# Substitutions in a minibinder against a phage ssDNA binding protein

The target was an ssDNA binding protein from unclassified Caudoviricetes.

Target sequence: MAMPTISGSNATVFGGKDQELKYDVGQYGAYVLFNLGMQKAKKDQYGEWETTAKTTIKAAAYGELAEFIKDNIQHLDKVDFTAEMTGVDLWEGKDGTQANIQVKILTIGAPFRKKEDSGY

Starting binder sequence: DLARALRYAQAFLVMAARLHRKKASPDDESFFSLSRHADVEDPDGRTLIIEASIRTDRDDDGRAFTELNYVERLFDADGNLLSEEILHLRN

Computed backbone of the complex, before any changes:
């Protein structure tokens, strides 16, 4: 059974609470854990930006791709990606239905941007 | 199976709706999409097609918006449409 695919354009990379991606080498080789997301913000009463909504998916990558991510991608980077959904959780929270989505990264890299003065 | 595919689509929609309903400017132009086509193992031969997306973008006047799209179509083994759910929201 083919699993659903999620693709993203100009998605933001988020680390954990320490703002780092979690890289390690486990029983089955290298892996990296991180989040991919979109966010909204508004200014508070002092004019400072405050994040007011953030939606993320939980991403894992393995093997040589994990090594690439560890060496080249960090918290708050923008990426394009494709991923395969590997799990979901749905539950009723105090603010309504909540979801966690887990994905395995298939491709990831810097987003394509048209250069301002390029003849591409 | 069909039920699992619908559960995955529901999770995407829940995630997308939480971002869409917040009144705030997106921090950047970005886009998540989910696609699943006719490859659903079903004893009755039914086919499920889902296309969903959540994006932040700017219109021609430079105003930021968030847009949620969701299309779900279910067909029987003969290709007849059994159900259709379509949602398009922009704020």
């Amino acid at each position: 059974m083919a699993m659903p695919t999620i693709s993203g354009s100009n998605a933001t990379v988020f680390g954990g609470k320490d703002q780092e991606l979690k890289y390690d080498v486990g029983q089955y080789g290298a892996y990296v854990l991180f989040n991919l997301g979109m966010q909204k913000a508004k200014k508070d009463q002092y004019g400072e930006w405050e994040t007011t909504a953030k939606t993320t998916i939980k991403a894992a990558a393995y093997g040589e791709l994990a090594e690439f991510i560890k060496d080249n991608i960090q918290h708050l980077d923008k990426v394009d990606f494709t991923a395969e959904m590997t799990g979901v959780d749905l539950w009723e929270g105090k603010d309504g239905t909540q979801a966690n989505i887990q994905v395995k990264i298939l491709t990831i890299g810097a987003p394509f941007r048209k250069k301002e003065d390029s003849g591409y | 199976d069909l039920a699992r595919a619908l559960r995955y689509a529901q999770a995407f929609l829940v995630m997308a709706a939480r971002l869409h309903r917040k009144k705030a400017s997106p921090d950047d132009e970005s886009f998540f999409s989910l696609s699943r086509h006719a490859d659903v193992e079903d004893p009755d031969g039914r086919t499920l097609i889902i296309e969903a997306s959540i994006r932040t973008d700017r219109d021609d006047d430079g105003r930021a918006f968030t847009e949620l799209n969701y299309v779900e179509r279910l067909f029987d083994a003969d290709g007849n449409l059994l159900s259709e759910e379509i949602l398009h929201l922009r704020n």

All structures and effects on binding below were computed, so they are presumably sensible estimates but not measurements.

## Step 1: A to P at position 24, R to F at position 36

In the starting binder, loop residue A24 rested on target K40, while R36, in the first strand, touched target P4 and hydrogen-bonded to the backbone of target A2. Together the substitutions gave a large predicted gain and became the baseline.

The binder shifted on the target. Its F36 lay against target P4 and M85, its M15 reached target I57, and its P24 only grazed K40, while the loop gave up backbone hydrogen bonds to target Q39 and A41. A stiffer loop or the removal of a charge beside a nonpolar patch may have helped, but neither substitution was tested alone.

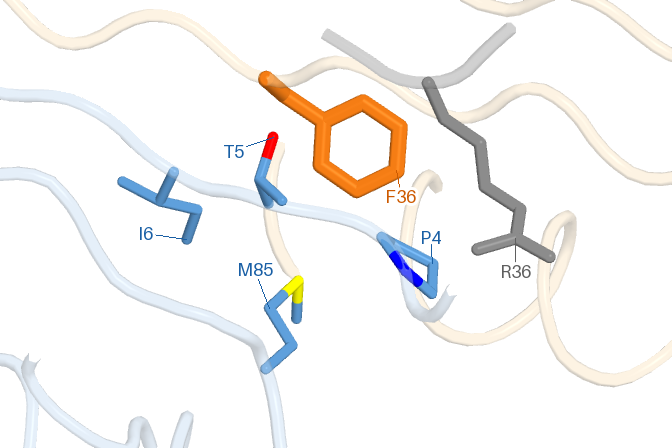
R to F at position 36 near target P4 and M85, with the old binder overlaid on the new pose (old side chain gray, new orange, target blue). Dashes in these pictures mark polar contacts in a single prediction; only those that persist from model to model count as bonds in the text.

## Step 2: Q to R at position 10

Q10, in the binder's first helix, leaned on target L90. Predicted binding was essentially unchanged with arginine, and the baseline stood. R10 kept that contact and formed a salt bridge with target E92, whose attraction may only have repaid the cost of shedding water.

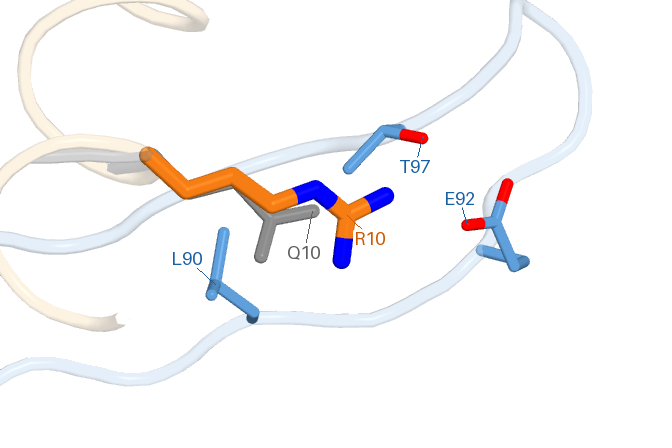
Q to R at position 10, with target L90, E92 and T97.

## Step 3: D to Q at position 1, K to Q at position 22

The binder's D1 brushed target M1, and its loop residue K22 touched target A53 and made a backbone hydrogen bond to target K40. The pair made no appreciable difference to the prediction and was dropped. Q1 had no stable partner, while Q22 added target T52 and preserved the backbone bond, which presumably did not require lysine.

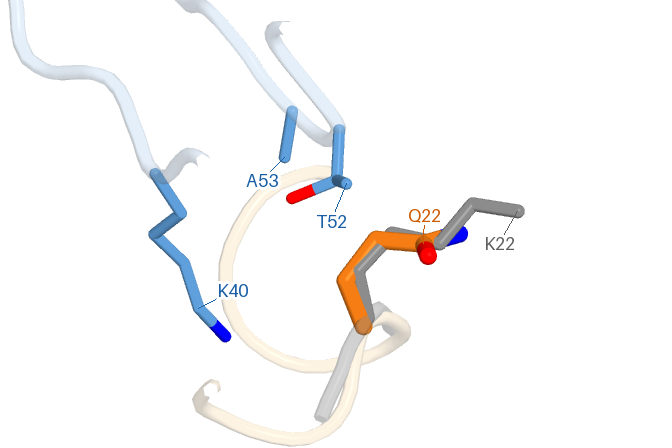
K to Q at position 22, with target K40, T52 and A53.

## Step 4: A to L at position 11, E to L at position 29

A11, on the binder's first helix, nestled among target V88, L90 and I101, whereas loop residue E29 had no lasting contact. A large predicted loss followed, and both leucines were discarded.

L11 retained only V88, binder R7 and Y8 lost their hold on that same valine, and L29 found no partner. Leucine was probably too bulky for the space alanine had filled, although a contribution from position 29 could not be excluded.

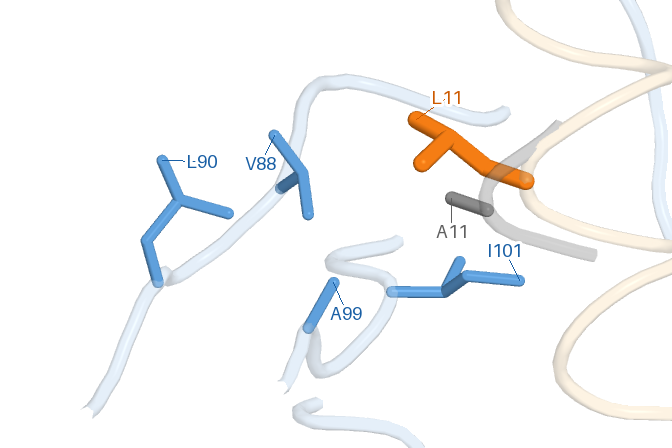
A to L at position 11, with target V88, L90 and I101.

## Step 5: D to M at position 27, F to S at position 36

Binder D27 lay in the loop against target W49, and F36 covered target P4 and M85. This pair was rejected after a large predicted loss.

M27 scarcely reached W49, and S36 traded nonpolar packing for a hydrogen bond to the backbone of target T5. Binder D28 also parted from target A41, and binder A11 from target L90. The cost may have come from the disturbed loop, the small serine or their combination.

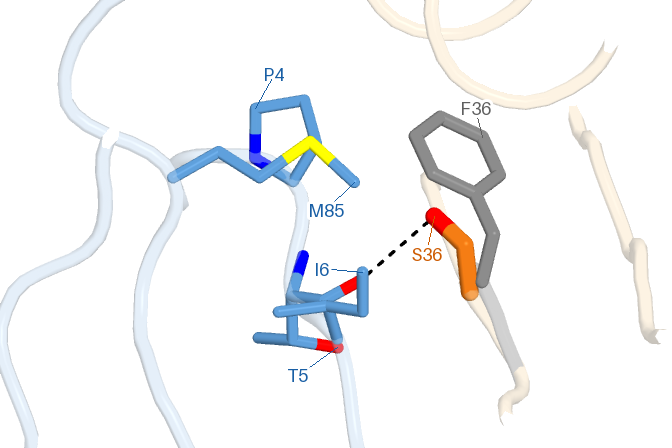
F to S at position 36, with target P4, T5 and M85.

## Step 6: D to T at position 1, R to F at position 7

Binder D1 sat at the edge of target M1, and helix residue R7 lay across target V88 and L90. The result was a predicted loss, so the baseline stayed.

T1 and F7 kept much the same partners, leaving the cause unclear. Along the helix, however, R4, Y8 and A11 lost contact with target M3, G87 and L90 respectively, suggesting a poorer seating.

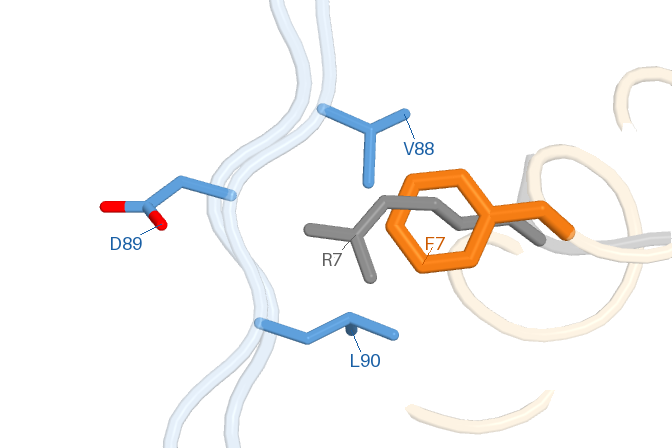
R to F at position 7, with target V88, D89 and L90.

## Step 7: S to F at position 30

The binder's loop residue S30 made only glancing contact with target Q39 and K78. Phenylalanine brought neither a predicted gain nor a loss and was not kept. Its ring settled on target A41 and W49 as binder D27 left W49, so one interaction may simply have replaced another.

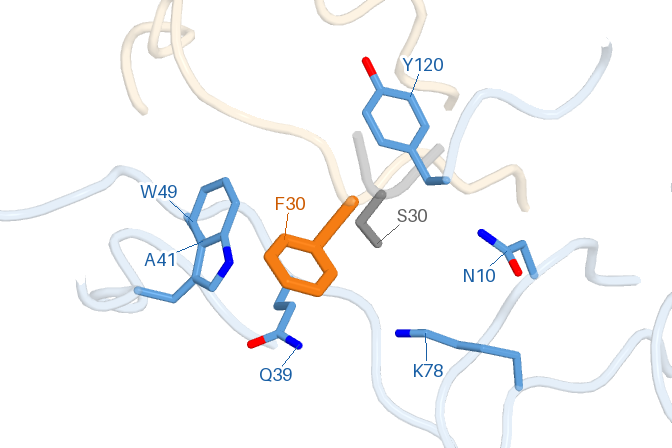
S to F at position 30, with target Q39, A41, W49 and K78.

## Step 8: T to H at position 56

T56, in the binder's second strand, had no persistent contact with the target. Histidine produced a predicted gain and joined the baseline.

H56 packed against target K40, probably because it reached farther than threonine. In the binder's loop, S30 gained a hydrogen bond to the backbone of target Q39 and F31 settled against target N10, although K22 let go of target A53.

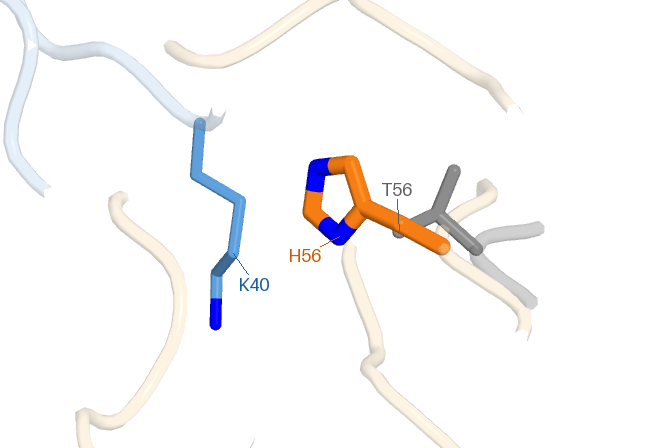
T to H at position 56, with target K40.

## Step 9: A to I at position 11, D to V at position 28

Binder A11 faced target V88, L90 and I101. In the loop, D28 touched target K40 and A41 and hydrogen-bonded to the latter's backbone. The substitutions led to a predicted loss and were set aside.

I11 added target D89 and A99, but its helix neighbors R7, Y8 and Q10 lost packing. V28, with no polar side chain, gave up the hydrogen bond. Crowding under the helix, a loosened loop or both could have been responsible.

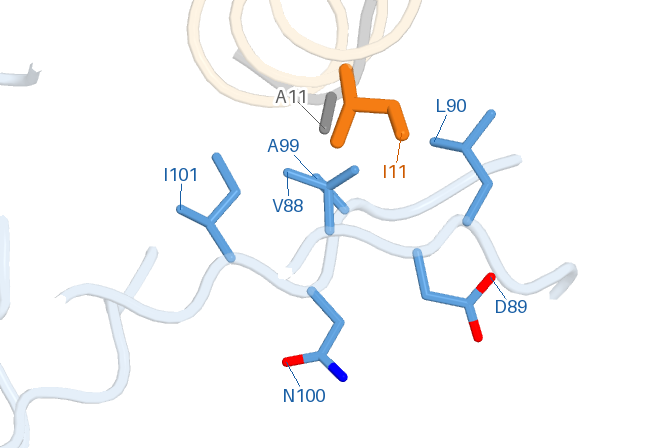
A to I at position 11, with target V88, D89, L90, A99 and I101.

## Step 10: R to L at position 4

R4, early in the binder's first helix, rested on target M3. The prediction stayed level, and the baseline kept arginine. L4 moved to target M1, which binder V40 also reached, apparently an even trade between methionines at the target's terminus.

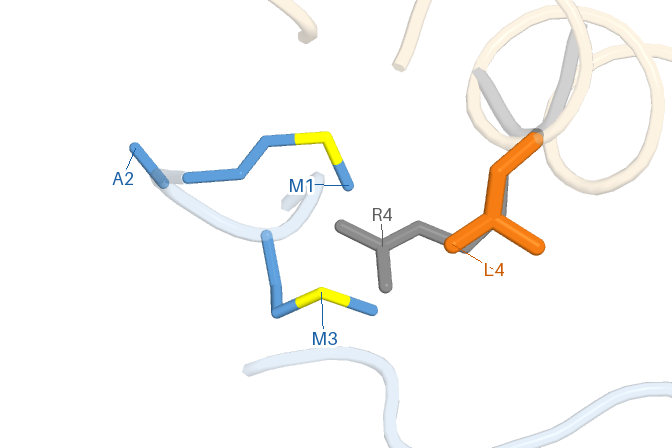
R to L at position 4, with target M1, A2 and M3.

## Step 11: S to D at position 25, D to Q at position 28

In the binder's loop, S25 touched target K42, while D28 held target K40 and A41. Changing both caused a predicted loss, and neither substitution was retained.

D25 hardly met K42 despite their opposite charges, and Q28 bonded to the backbone of target Q39 instead of A41. Binder D27, S30 and F31 also lost contacts, suggesting that the loop's fit depended on one or both original residues.

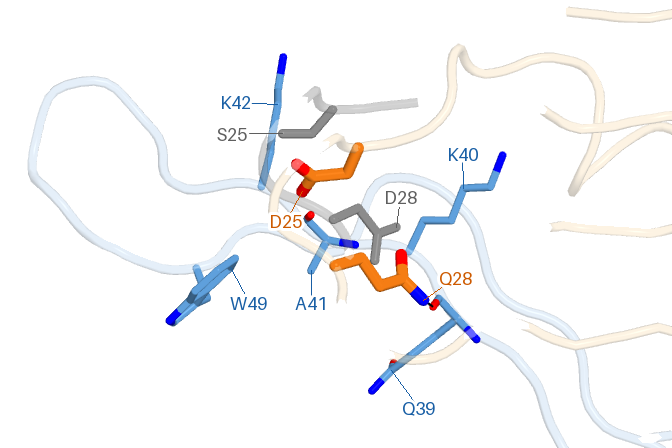
S to D at position 25 and D to Q at position 28, with target Q39, K40, A41 and K42.

## Step 12: R to W at position 7

Binder R7 spanned target V88 and L90. With tryptophan, predicted binding held steady, and the baseline was left alone. W7 covered the same residues, while binder R4 slipped off target M3. The ring seemingly offered little beyond the packing of arginine's hydrocarbon stem.

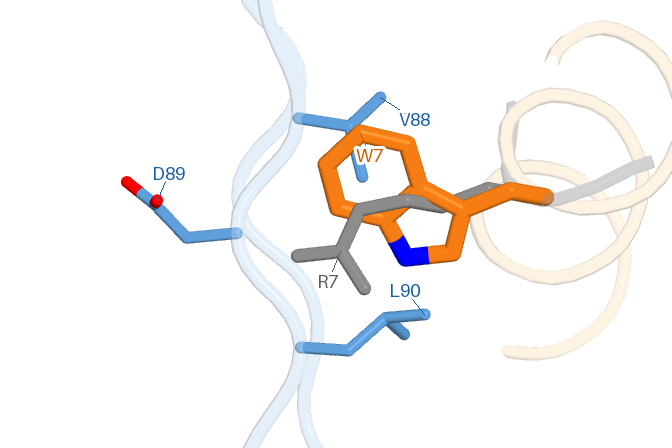
R to W at position 7, with target V88, D89 and L90.

## Step 13: F to N at position 36

Binder F36 sat on target P4 and M85. Asparagine was about neutral in the prediction and was not adopted. N36 hydrogen-bonded to the backbone of target T5, and binder Y8 to that of target T86, perhaps offsetting the lost packing. The ring thus appeared dispensable here, so its removal alone was a doubtful explanation for step 5.

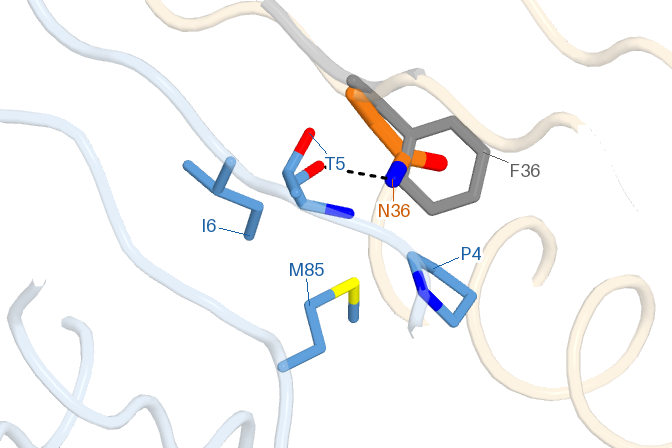
F to N at position 36, with target P4, T5 and M85.

## Step 14: S to A at position 33

S33, in the binder's first strand, paired backbone to backbone with target S9. No clear predicted change resulted, and serine stayed. Binder L34 lost touch with target I57, but A33 maintained the pairing, as expected of a bond that used no side-chain atoms.

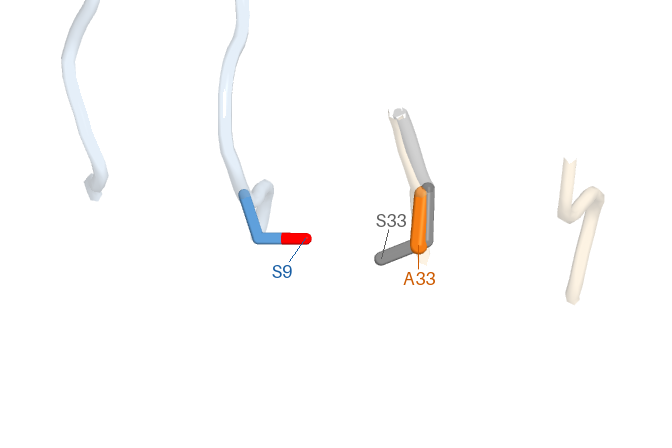
S to A at position 33, with target S9.

## Step 15: F to Y at position 31, D to M at position 39

Binder F31 touched target N10, R113 and K114, with a backbone hydrogen bond to N10, while strand residue D39 skimmed target A2. The variant was predicted to match the baseline and did not replace it. Y31 added a hydrogen bond to N10 but lost K114, plausibly a balanced exchange, and M39 remained peripheral.

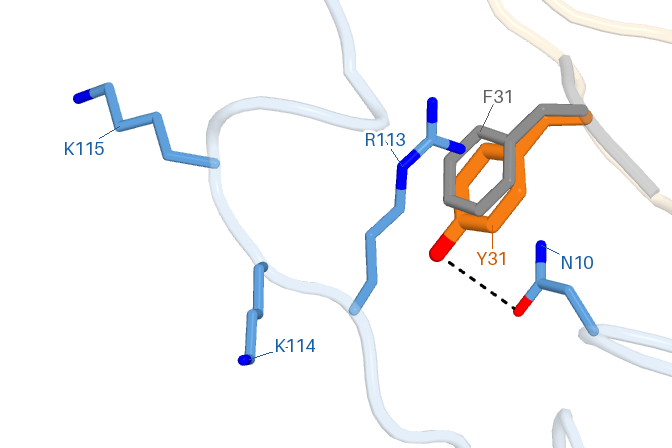
F to Y at position 31, with target N10, R113 and K114.

## Step 16: R to T at position 18

R18, on the binder's first helix, lightly brushed target A53, K54, T55 and Q98. Threonine left the prediction much as it was and was not carried forward. T18 grazed only A53 and K54, and binder S30 lost its bond to target Q39. Arginine's loose contacts had probably contributed little.

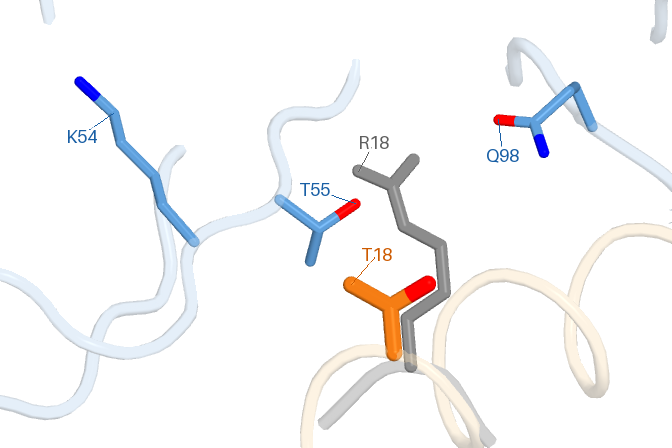
R to T at position 18, with target K54, T55 and Q98.

## Step 17: A to Q at position 11, S to A at position 33

Binder A11 fitted against target V88, L90 and I101, and S33 paired with target S9. The combination showed a predicted loss and was rejected.

A33 kept its pairing, but Q11 touched only target V88 and A99, and binder R7, Q10 and V14 lost contacts. Because A33 alone had been neutral, glutamine was the likely cause, being long and polar in a tight nonpolar site.

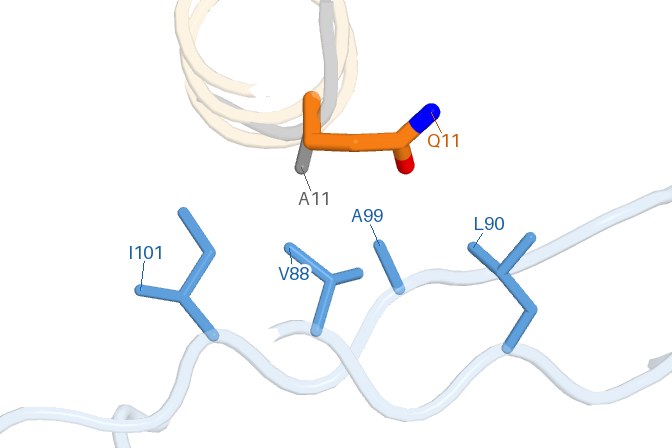
A to Q at position 11, with target V88, L90, A99 and I101.

## The final design and what the target wants

The best design was the baseline from step 8, a large predicted gain over the start. It carried A to P at position 24, R to F at position 36 and T to H at position 56.

Final binder sequence: DLARALRYAQAFLVMAARLHRKKPSPDDESFFSLSFHADVEDPDGRTLIIEASIRHDRDDDGRAFTELNYVERLFDADGNLLSEEILHLRN

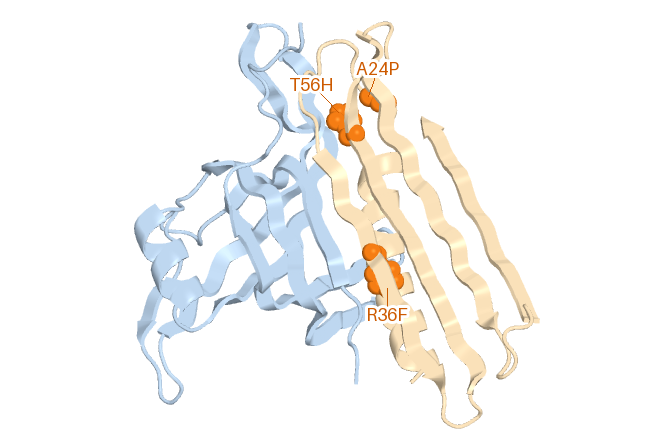
The final complex, with the target pale blue, the binder pale orange and the substituted side chains as orange spheres.

The predictions favored a closely seated helix, with binder R7, Y8, A11, V14 and M15 covering the surface around target V88, L90 and I101. Position 11 appeared to need a small side chain, since every variant enlarging it lost ground, though each carried another substitution.

The favored design also paired the backbones of binder S33, S35 and H37 with target S9, S7 and T5, and placed nonpolar F32 and L34 against target M38. Position 36 accepted phenylalanine or asparagine. Around target K40, the predictions preferred histidine to threonine at binder position 56, alongside a loop containing P24, S25, D27 and D28.

They argued against crowding position 11 and, less directly, against replacing the aspartates at positions 27 and 28. An added salt bridge at position 10 or a large ring at position 7 or 30 offered no predicted gain.